A tyrosine on one helix of the target, a DUF91 domain-containing protein, meets all three light-chain CDR loops of the starting antibody Fv. The heavy chain lies mostly along another helix, against two lysines, a second tyrosine and an alanine, and reaches into a nearby loop.

Target sequence: MLFDYLLLSGCLLPNRYSYSENGVKIELQRQSGELILLFHIDDQSNRDCKFRRVLELDNQGMKMCDLIVFYAKDSTRNICFIELKGRDIETAIQQINNTYKYFHAKLNQSNACNLVPEVNTKACIVSRACVPIKPLDSYTSYKELKYNFGKENISISKSSSLDRFLRGLNYEPKGKKNRK

Starting design: VH: DVQLQESGPSLVKPSQTLSLTCSVTGDFIFSDFWSWIRKFPGNRLEYMGYVFNEEGAVYNPSLKSRISITRDTSKNQYYLDLNSVTTEDTATYYCANYDLEYWGQGTLVTVSA VL: DIVLTQSPATLSVTPGNSVSLSCRASQSVRLGLHWYQQKSHESPRLLIKYADDLESGIPSRFSGSGSGTDFTLSINSVETEDFGMYFCQQIQSEPRTFGGGTKLEIK

The two are predicted to dock like this:
Amino acid sequence: MLFDYLLLSGCLLPNRYSYSENGVKIELQRQSGELILLFHIDDQSNRDCKFRRVLELDNQGMKMCDLIVFYAKDSTRNICFIELKGRDIETAIQQINNTYKYFHAKLNQSNACNLVPEVNTKACIVSRACVPIKPLDSYTSYKELKYNFGKENISISKSSSLDRFLRGLNYEPKGKKNRK
Amino acid sequence: DVQLQESGPSLVKPSQTLSLTCSVTGDFIFSDFWSWIRKFPGNRLEYMGYVFNEEGAVYNPSLKSRISITRDTSKNQYYLDLNSVTTEDTATYYCANYDLEYWGQGTLVTVSA
Amino acid sequence: DIVLTQSPATLSVTPGNSVSLSCRASQSVRLGLHWYQQKSHESPRLLIKYADDLESGIPSRFSGSGSGTDFTLSINSVETEDFGMYFCQQIQSEPRTFGGGTKLEIK
């Protein structure tokens, strides 16, 4: 199973719920009954992290996202592909799409997609600045991202709202959008 | 400009292995995933599978026991091997990239005694 | 496997008229449907990705619509170079599958 390879790959950051890169930070606070596993999958300095080899994304110059986060509570299972980016949102989208493409191909090769329980796949880009050059819908890479994950499973934000996103609380609470 | 060209035998006997080569120019084979598609007489298209790295491929389950798709980055080529062919494997075989944006010209393979 | 049913099997049209080609999936493919054209003695050519995203270099008289199970390829003011076979393909579920095709021919 590809998820089992993540657990065994040595990319897990045990008892860690924060990560910083490129002037961008995520912080998560685990709540009762939650399992949150943070994997730093693109860490060249970590000899024990073999995730690139597991996906067979070795030395071909292929780009991948920074992190994978697995979230579980009760019957909910979410896996989130995360990129922390200073300014270049389109490159971040491409990195997530490429990581997902290999992940999905590996699942299909193993027929594991029939064995993976109801796991929602999500994508998150945390950016230091909101610097959109043109509308996201004008990028073919963003259309691909929407197809791979679904619009409701994508978060592109300046803030570290990742904990709400992982929990499925991305929507505004009822009553807060009175002035649309 | 990405170009793909199929090569291999046009006639194969039943029970033998059909082996085809796709030569890719204009891009590196490691930059994409690479597919084989075939078109039967009567215009039916079948997606056979794709290769995504040296040991990674995804196959149509209807072919899984007989098919192998592999690549060679040093030659910038990828390959189809289809074992134990019958006359029902007579088709035009195409190589293409993963998103089917670039196609080879196709090669007709006839399986006949 | 997801079965794609294309209708009609053959569509005769006078150049200058508009046509619509149907592709129906046996289960939802969301927006994971692509359209291809294949003229005689040519390889297939990608026209539309993700139901409605026109591929670069394809004339604007081609358009796509639909989601879920019902999809349409429309050709506004058919030109003589448009005659040939049209295939839909789903990418939602492995194995990826093609429709049986619609032949567009001169009336």
């Amino acid at each position: 199973m590809l998820f089992d390879y993540l657990l065994l790959s040595g990319c897990l950051l045990p008892n860690r719920y924060s990560y910083s890169e490129n002037g961008v930070k995520i912080e998560l606070q685990r709540q009762s009954g939650e399992l949150i596993l943070l994997f730093h999958i693109d860490d060249q300095s970590n000899r024990d992290c073999k995730f690139r080899r597991v996906l067979e994304l070795d030395n071909q110059g292929m780009k991948m996202c920074d992190l994978i986060v697995f979230y579980a509570k009760d019957s909910t299972r979410n896996i989130c592909f995360i990129e922390l980016k200073g300014r270049d949102i389109e490159t971040a989208i491409q990195q997530i799409n490429n990581t997902y493409k290999y992940f999905h191909a590996k699942l299909n090769q193993s027929n594991a997609c029939n064995l993976v329980p109801e796991v929602n796949t999500k994508a998150c880009i945390v950016s230091r600045a909101c610097v959109p050059i043109k509308p996201l819908d004008s990028y073919t890479s963003y259309k691909e991202l929407k197809y791979n994950f679904g619009k409701e499973n994508i978060s592109i934000s300046k803030s570290s709202s990742l904990d709400r996103f992982l929990r499925g609380l991305n929507y505004e609470p009822k009553g807060k959008k009175n002035r649309k | 400009d990405v170009q793909l060209q199929e090569s291999g035998p046009s006639l194969v006997k039943p029970s033998q292995t059909l082996s085809l080569t796709c030569s890719v120019t204009g891009d590196f084979i490691f930059s994409d995933f690479w597919s084989w598609i075939r078109k039967f007489p009567g215009n039916r298209l079948e997606y056979m599978g794709y290769v995504f790295n040296e040991e990674g491929a995804v196959y149509n389950p209807s072919l899984k026991s007989r098919i192998s798709i592999t690549r060679d980055t040093s030659k910038n080529q990828y390959y189809l091997d289809l074992n134990s062919v019958t006359t029902e494997d007579t088709a035009t075989y195409y190589c293409a990239n993963y998103d089917l944006e670039y196609w080879g010209q196709g090669t007709l393979v006839t399986v006949s005694a | 496997d997801i079965v794609l049913t294309q209708s009609p099997a053959t569509l005769s049209v006078t150049p200058g008229n508009s046509v619509s080609l149907s592709c129906r999936a046996s289960q939802s493919v969301r927006l994971g449907l692509h359209w291809y054209q294949q003229k005689s003695h040519e390889s297939p050519r990608l026209l539309i990705k993700y139901a409605d995203d026109l591929e670069s270099g394809i004339p604007s008289r081609f358009s796509g619509s639909g989601s879920g199970t019902d999809f349409t390829l429309s050709i506004n003011s058919v030109e003589t170079e448009d005659f040939g076979m049209y295939f839909c393909q789903q990418i939602q579920s492995e194995p990826r599958t093609f429709g049986g095709g619609t032949k567009l021919e001169i009336k």

Every structure and outcome here comes from computational prediction, and none has been confirmed by experiment. Binder residues are labelled heavy or light, and residues without a chain label belong to the target. Numbering runs sequentially along each chain and follows no antibody scheme.

## Mutant 1: heavy D99N, light L31E

If heavy D99N and light L31E are tested together, they should come out ahead of the running best, here the starting design. Heavy 99, in CDR-H3, makes no lasting contact with the target as either residue. Light 31, in CDR-L1, only grazes the target's Y147 before and after. The pair removes one negative charge and adds another elsewhere, but the contacts do not explain the gain, and neither edit can be credited alone. Both are carried forward.

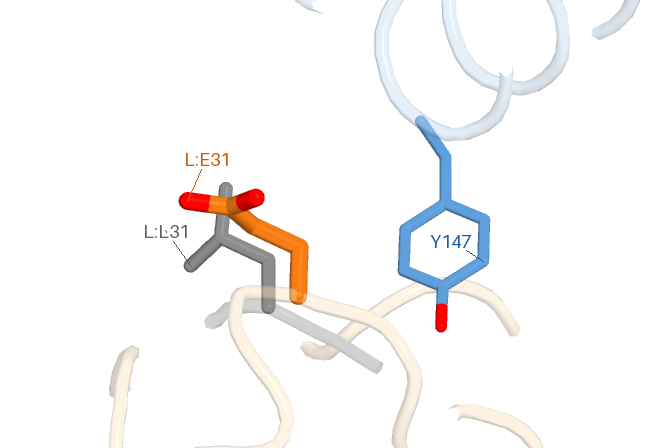
Light L31E beside target Y147, with the old side chain in gray, the new one in orange and the target in blue. In every panel, a dashed line is a polar contact in that particular model; a bond that most other predictions lack is treated as absent in the text.

## Mutant 2: heavy F30T

The modeled complex suggests that heavy F30T leaves binding about where the running best has it. In CDR-H1, the phenylalanine rests against the target's D58 and Q60, whereas the smaller threonine only brushes D58, Q60, M62 and Y102. The ring's packing seems to contribute little. The edit is not kept.

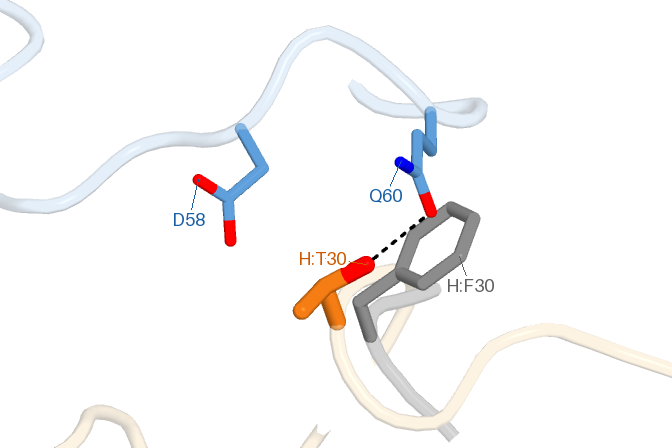
Heavy F30T with target D58 and Q60.

## Mutant 3: heavy Y98K

Heavy Y98K leaves the Fv a much weaker binder in prediction. The CDR-H3 tyrosine lies against the target's K101, and with lysine in its place the binder cannot be placed reliably, so there are no new contacts to read. An aromatic ring suits the long hydrocarbon stem of K101. A second lysine probably gives up that fit while bringing like charges together. The tyrosine stays.

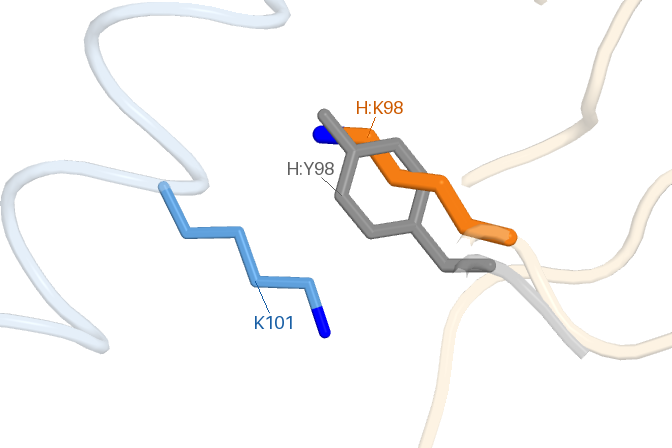
Heavy Y98K laid onto the earlier design's pose, with target K101.

## Mutant 4: heavy G56L, light V29I

Per the model, binding after heavy G56L and light V29I moves neither up nor down appreciably. The CDR-H2 glycine skims E56 and Q109, while leucine settles against Y102, A105, K106 and Q109. Its neighbours rearrange: heavy F52 trades A105 and Q109 for L55, heavy V58 picks up A105, and heavy N53 stops packing against E56. Light 29, in CDR-L1, remains at the fringe of Y147. The leucine may largely take over surface that was already covered. Neither edit is kept.

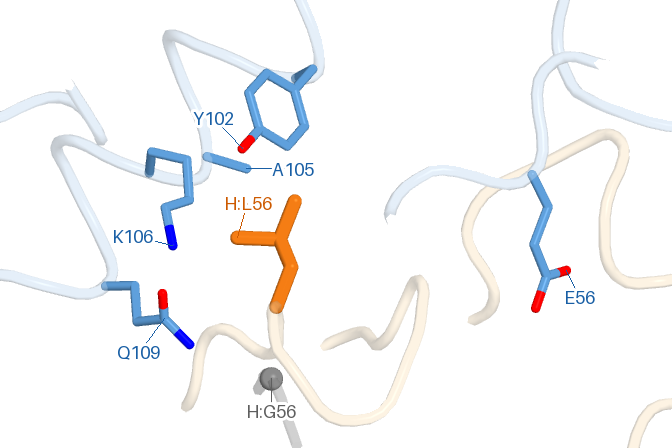
Heavy G56L with target E56, Y102, A105, K106 and Q109.

## Mutant 5: heavy S31R, heavy F33M

Following heavy S31R and heavy F33M, both in CDR-H1, the binder is predicted to bind more strongly than the running best. The serine has no stable partner, whereas arginine is long enough to lie against M62 in the target's loop. Methionine covers the same K101, Y102 and A105 as the phenylalanine it replaces. The gain could come from the added reach, from a flexible side chain fitting the helix better, or from both. The two edits are carried forward together.

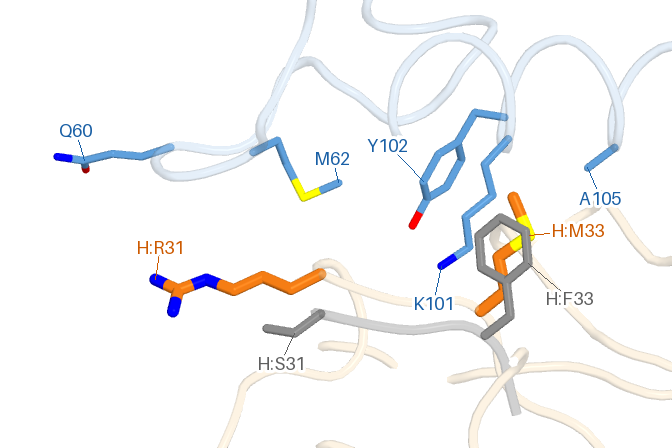
Heavy F33M and heavy S31R with target Q60, M62, K101, Y102 and A105.

## Mutant 6: heavy F30Y

For heavy F30Y, the computed verdict is neutral. In the current running best, heavy F30 leans on N59 in the target's loop, and tyrosine does the same. Its added hydroxyl finds no hydrogen bond on the target, which may be why little changes. Phenylalanine is retained.

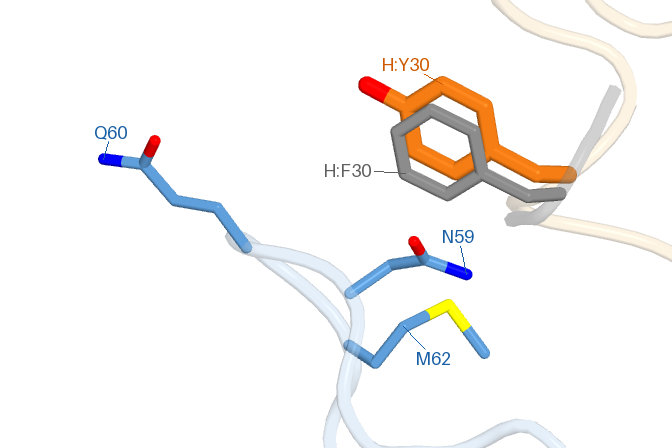
Heavy F30Y with target N59, Q60 and M62.

## Mutant 7: light Y50R, light I91V

If light Y50R and light I91V are tested together, they should fall far behind the running best. The CDR-L2 tyrosine spans E144 and Y147, but arginine keeps only Y147. In CDR-L3, isoleucine presses on Y147, which valine, one carbon smaller, scarcely reaches. The binder shifts on the target, and with that light R30 loses its packing against Y147, light Q92 loses a backbone hydrogen bond with it, and heavy R31 leaves M62. The snug enclosure of Y147 appears to matter, although the loss cannot be assigned to either edit. Both are dropped.

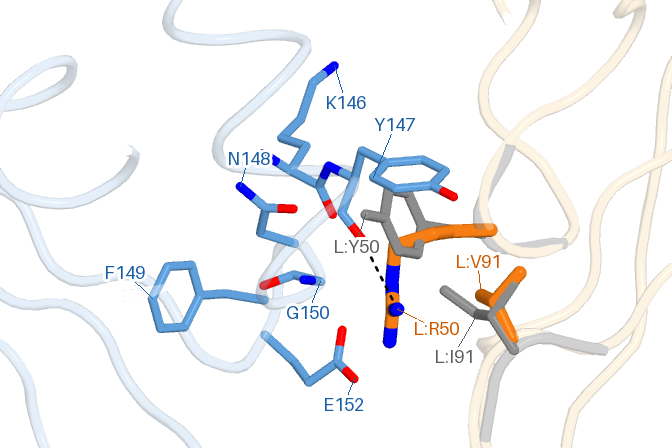
Light Y50R and light I91V, with the old binder laid onto the new pose, beside target K146, Y147, N148, F149, G150 and E152.

## Mutant 8: heavy Y50A

The modeled complex suggests that heavy Y50A loosens binding relative to the running best. This CDR-H2 tyrosine covers the target's A105, and alanine makes no dependable contact. Heavy E55 also loses its backbone hydrogen bond to Q109, and heavy V58 comes away from N108. Because A105 is so small, the binder probably has to supply the bulk that fills this space. The tyrosine stays.

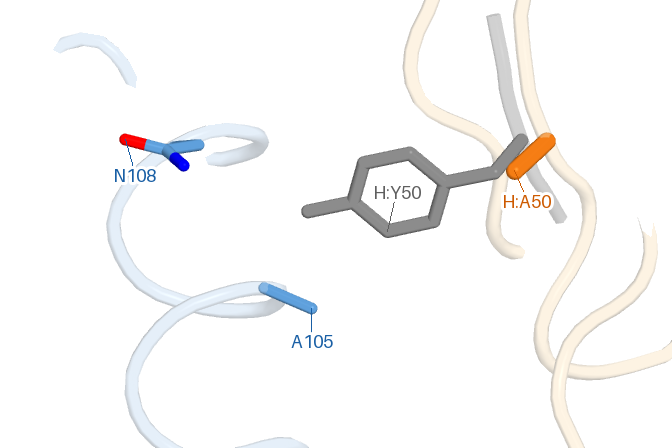
Heavy Y50A with target A105 and N108.

## Mutant 9: heavy F30V

Heavy F30V is expected to leave the Fv about as good a binder as the running best. Valine sits against N59 as phenylalanine does, again suggesting that no ring is needed here. Heavy R31 loses its contact with M62 at no evident cost, a reason for caution in crediting that contact for the gain in mutant 5. The edit is not kept.

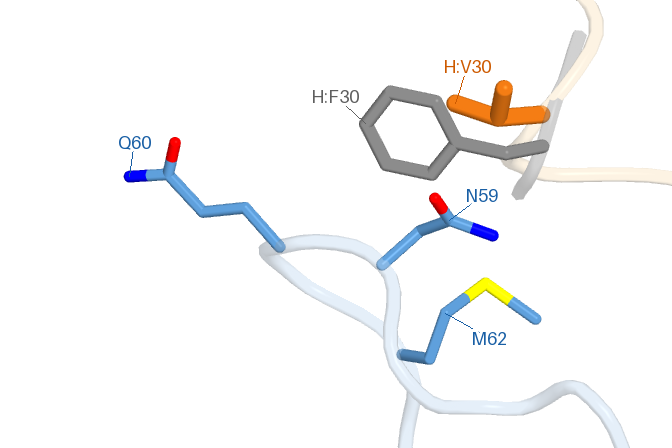
Heavy F30V with target N59, Q60 and M62.

## Mutant 10: light E94M

Per the model, binding after light E94M holds roughly level with the running best. The CDR-L3 glutamate by now has only a glancing contact with N108, and methionine finds no regular partner. There seems to be little to lose with the charge and nothing for a hydrophobic side chain to cover. Glutamate remains.

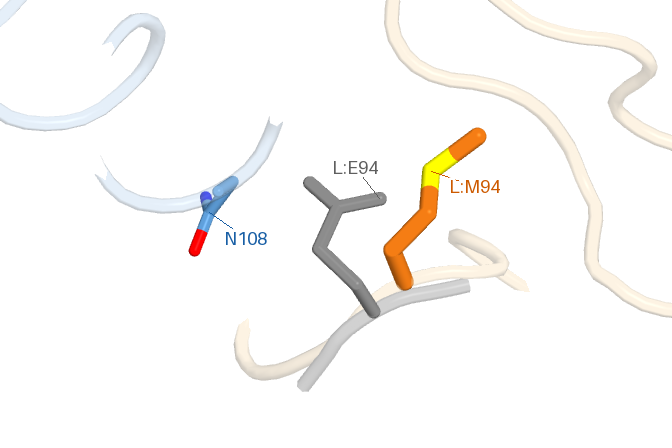
Light E94M with target N108.

## Mutant 11: heavy F52Y, light R30Y

Following heavy F52Y and light R30Y, the binder is predicted to bind far more weakly. In CDR-H2, the new tyrosine keeps A105, K106 and Q109 and adds a hydrogen bond to Q109, but gives up Y102. In CDR-L1, arginine lies along Y147 and hydrogen-bonds to its backbone. Its replacement instead bonds to the backbone of K176 and rests on K177, near the target's C-terminus. Light I91 gains a backbone hydrogen bond to Y147.

The new bonds apparently fail to make up for what is lost at Y147, Y102 or both, and either edit could be responsible. Neither is kept.

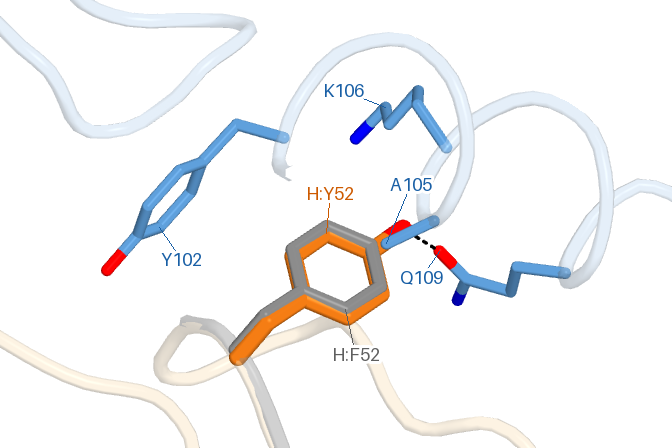
Heavy F52Y with target Y102, A105, K106 and Q109.

## Mutant 12: heavy F30Q

Heavy F30Q draws a neutral verdict in prediction. Glutamine takes over the phenylalanine's contact with N59. With threonine, tyrosine and valine also making little difference, this position looks tolerant of both size and polarity. The running best is unchanged.

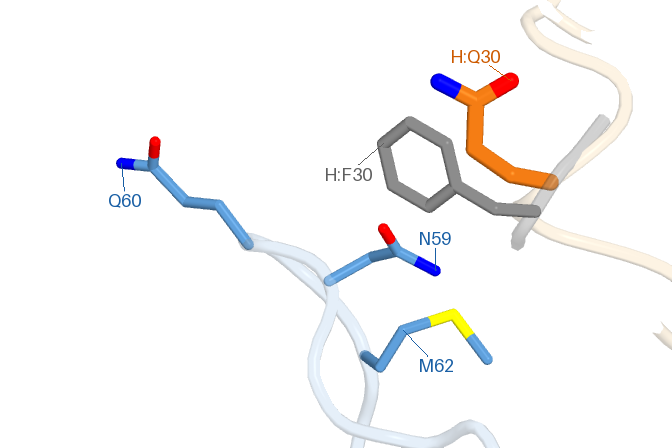
Heavy F30Q with target N59, Q60 and M62.

## Mutant 13: heavy M33H

If heavy M33H is tested, it should come out behind the running best. Methionine lies across K101, Y102 and A105, while histidine holds the first two and loses A105. A new backbone hydrogen bond from heavy F30 to Y102 does not compensate. Both phenylalanine and methionine reach A105 from here, so the more polar histidine is probably a poorer match for this nonpolar patch. Methionine stays.

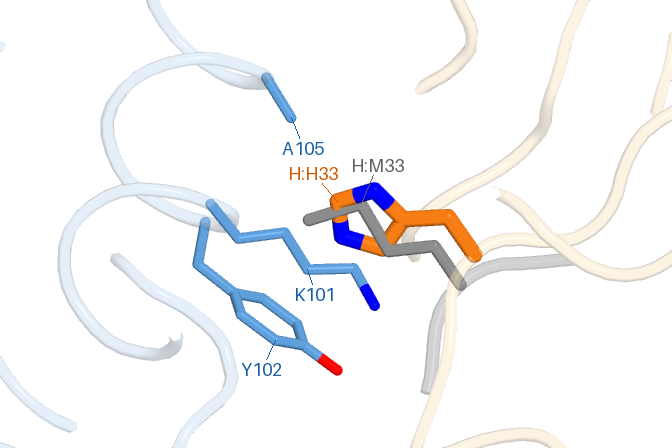
Heavy M33H with target K101, Y102 and A105.

## Mutant 14: heavy A57N

The modeled complex suggests that heavy A57N tightens binding relative to the running best. This CDR-H2 position only grazes Q109 as either residue, so its own contacts do not explain the gain. Elsewhere, heavy R31 gains a hydrogen bond to the backbone of Q60, heavy F52 meets E56, and heavy N53 bonds to Q109. Backbone hydrogen bonds from heavy E55 to Q109 and from light Q92 to Y147 are lost. Asparagine may act indirectly, by changing how the loop sits. The edit is carried forward.

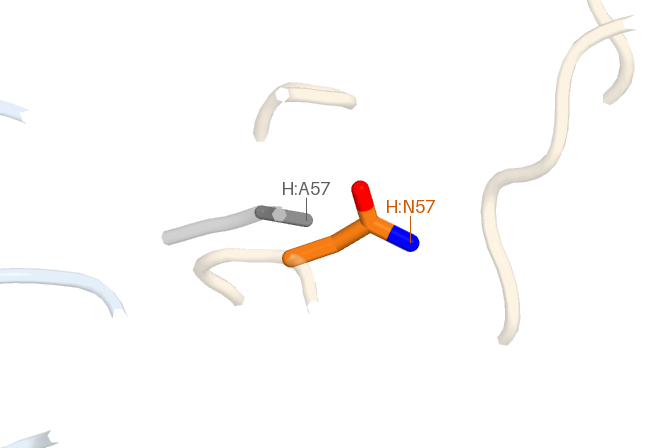
Heavy A57N, with no target residue close enough to be drawn.

## The overall best

Mutant 14 is the overall best, carrying heavy S31R, F33M, A57N and D99N along with light L31E. It is predicted to bind far better than the starting design, with a confidently modeled interface.

Final design: VH: DVQLQESGPSLVKPSQTLSLTCSVTGDFIFRDMWSWIRKFPGNRLEYMGYVFNEEGNVYNPSLKSRISITRDTSKNQYYLDLNSVTTEDTATYYCANYNLEYWGQGTLVTVSA VL: DIVLTQSPATLSVTPGNSVSLSCRASQSVREGLHWYQQKSHESPRLLIKYADDLESGIPSRFSGSGSGTDFTLSINSVETEDFGMYFCQQIQSEPRTFGGGTKLEIK

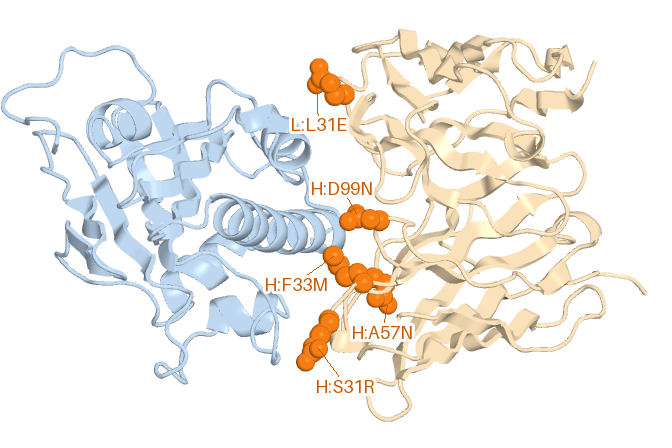
The whole final complex, with the target in pale blue, the binder in pale orange and side chains that differ from the start as orange spheres.

## What this target wants

Along the helix from K101 to Q109, the predictions favor large aromatic or nonpolar side chains: heavy Y98 on K101, heavy M33 across K101, Y102 and A105, and heavy Y50 over A105. Heavy F52 also covers this helix, though it is never edited alone. Around Y147, they favor keeping the aromatic light Y50, the branched light I91 and the long, hydrogen-bonding light R30, on evidence from paired edits.

Salt bridges join heavy D32 to K101, heavy framework residue R71 to E56, and light D52 to K143, but no mutant tests them. Asparagine is favored at heavy 57, while heavy R31 with heavy M33, and heavy N99 with light E31, are supported as pairs. Heavy 30 and light 94 accept the replacements tried without benefit.

The predictions argue against lysine at heavy 98, histidine at heavy 33, trimming heavy 50 to alanine, and disturbing the light-chain residues that enclose Y147.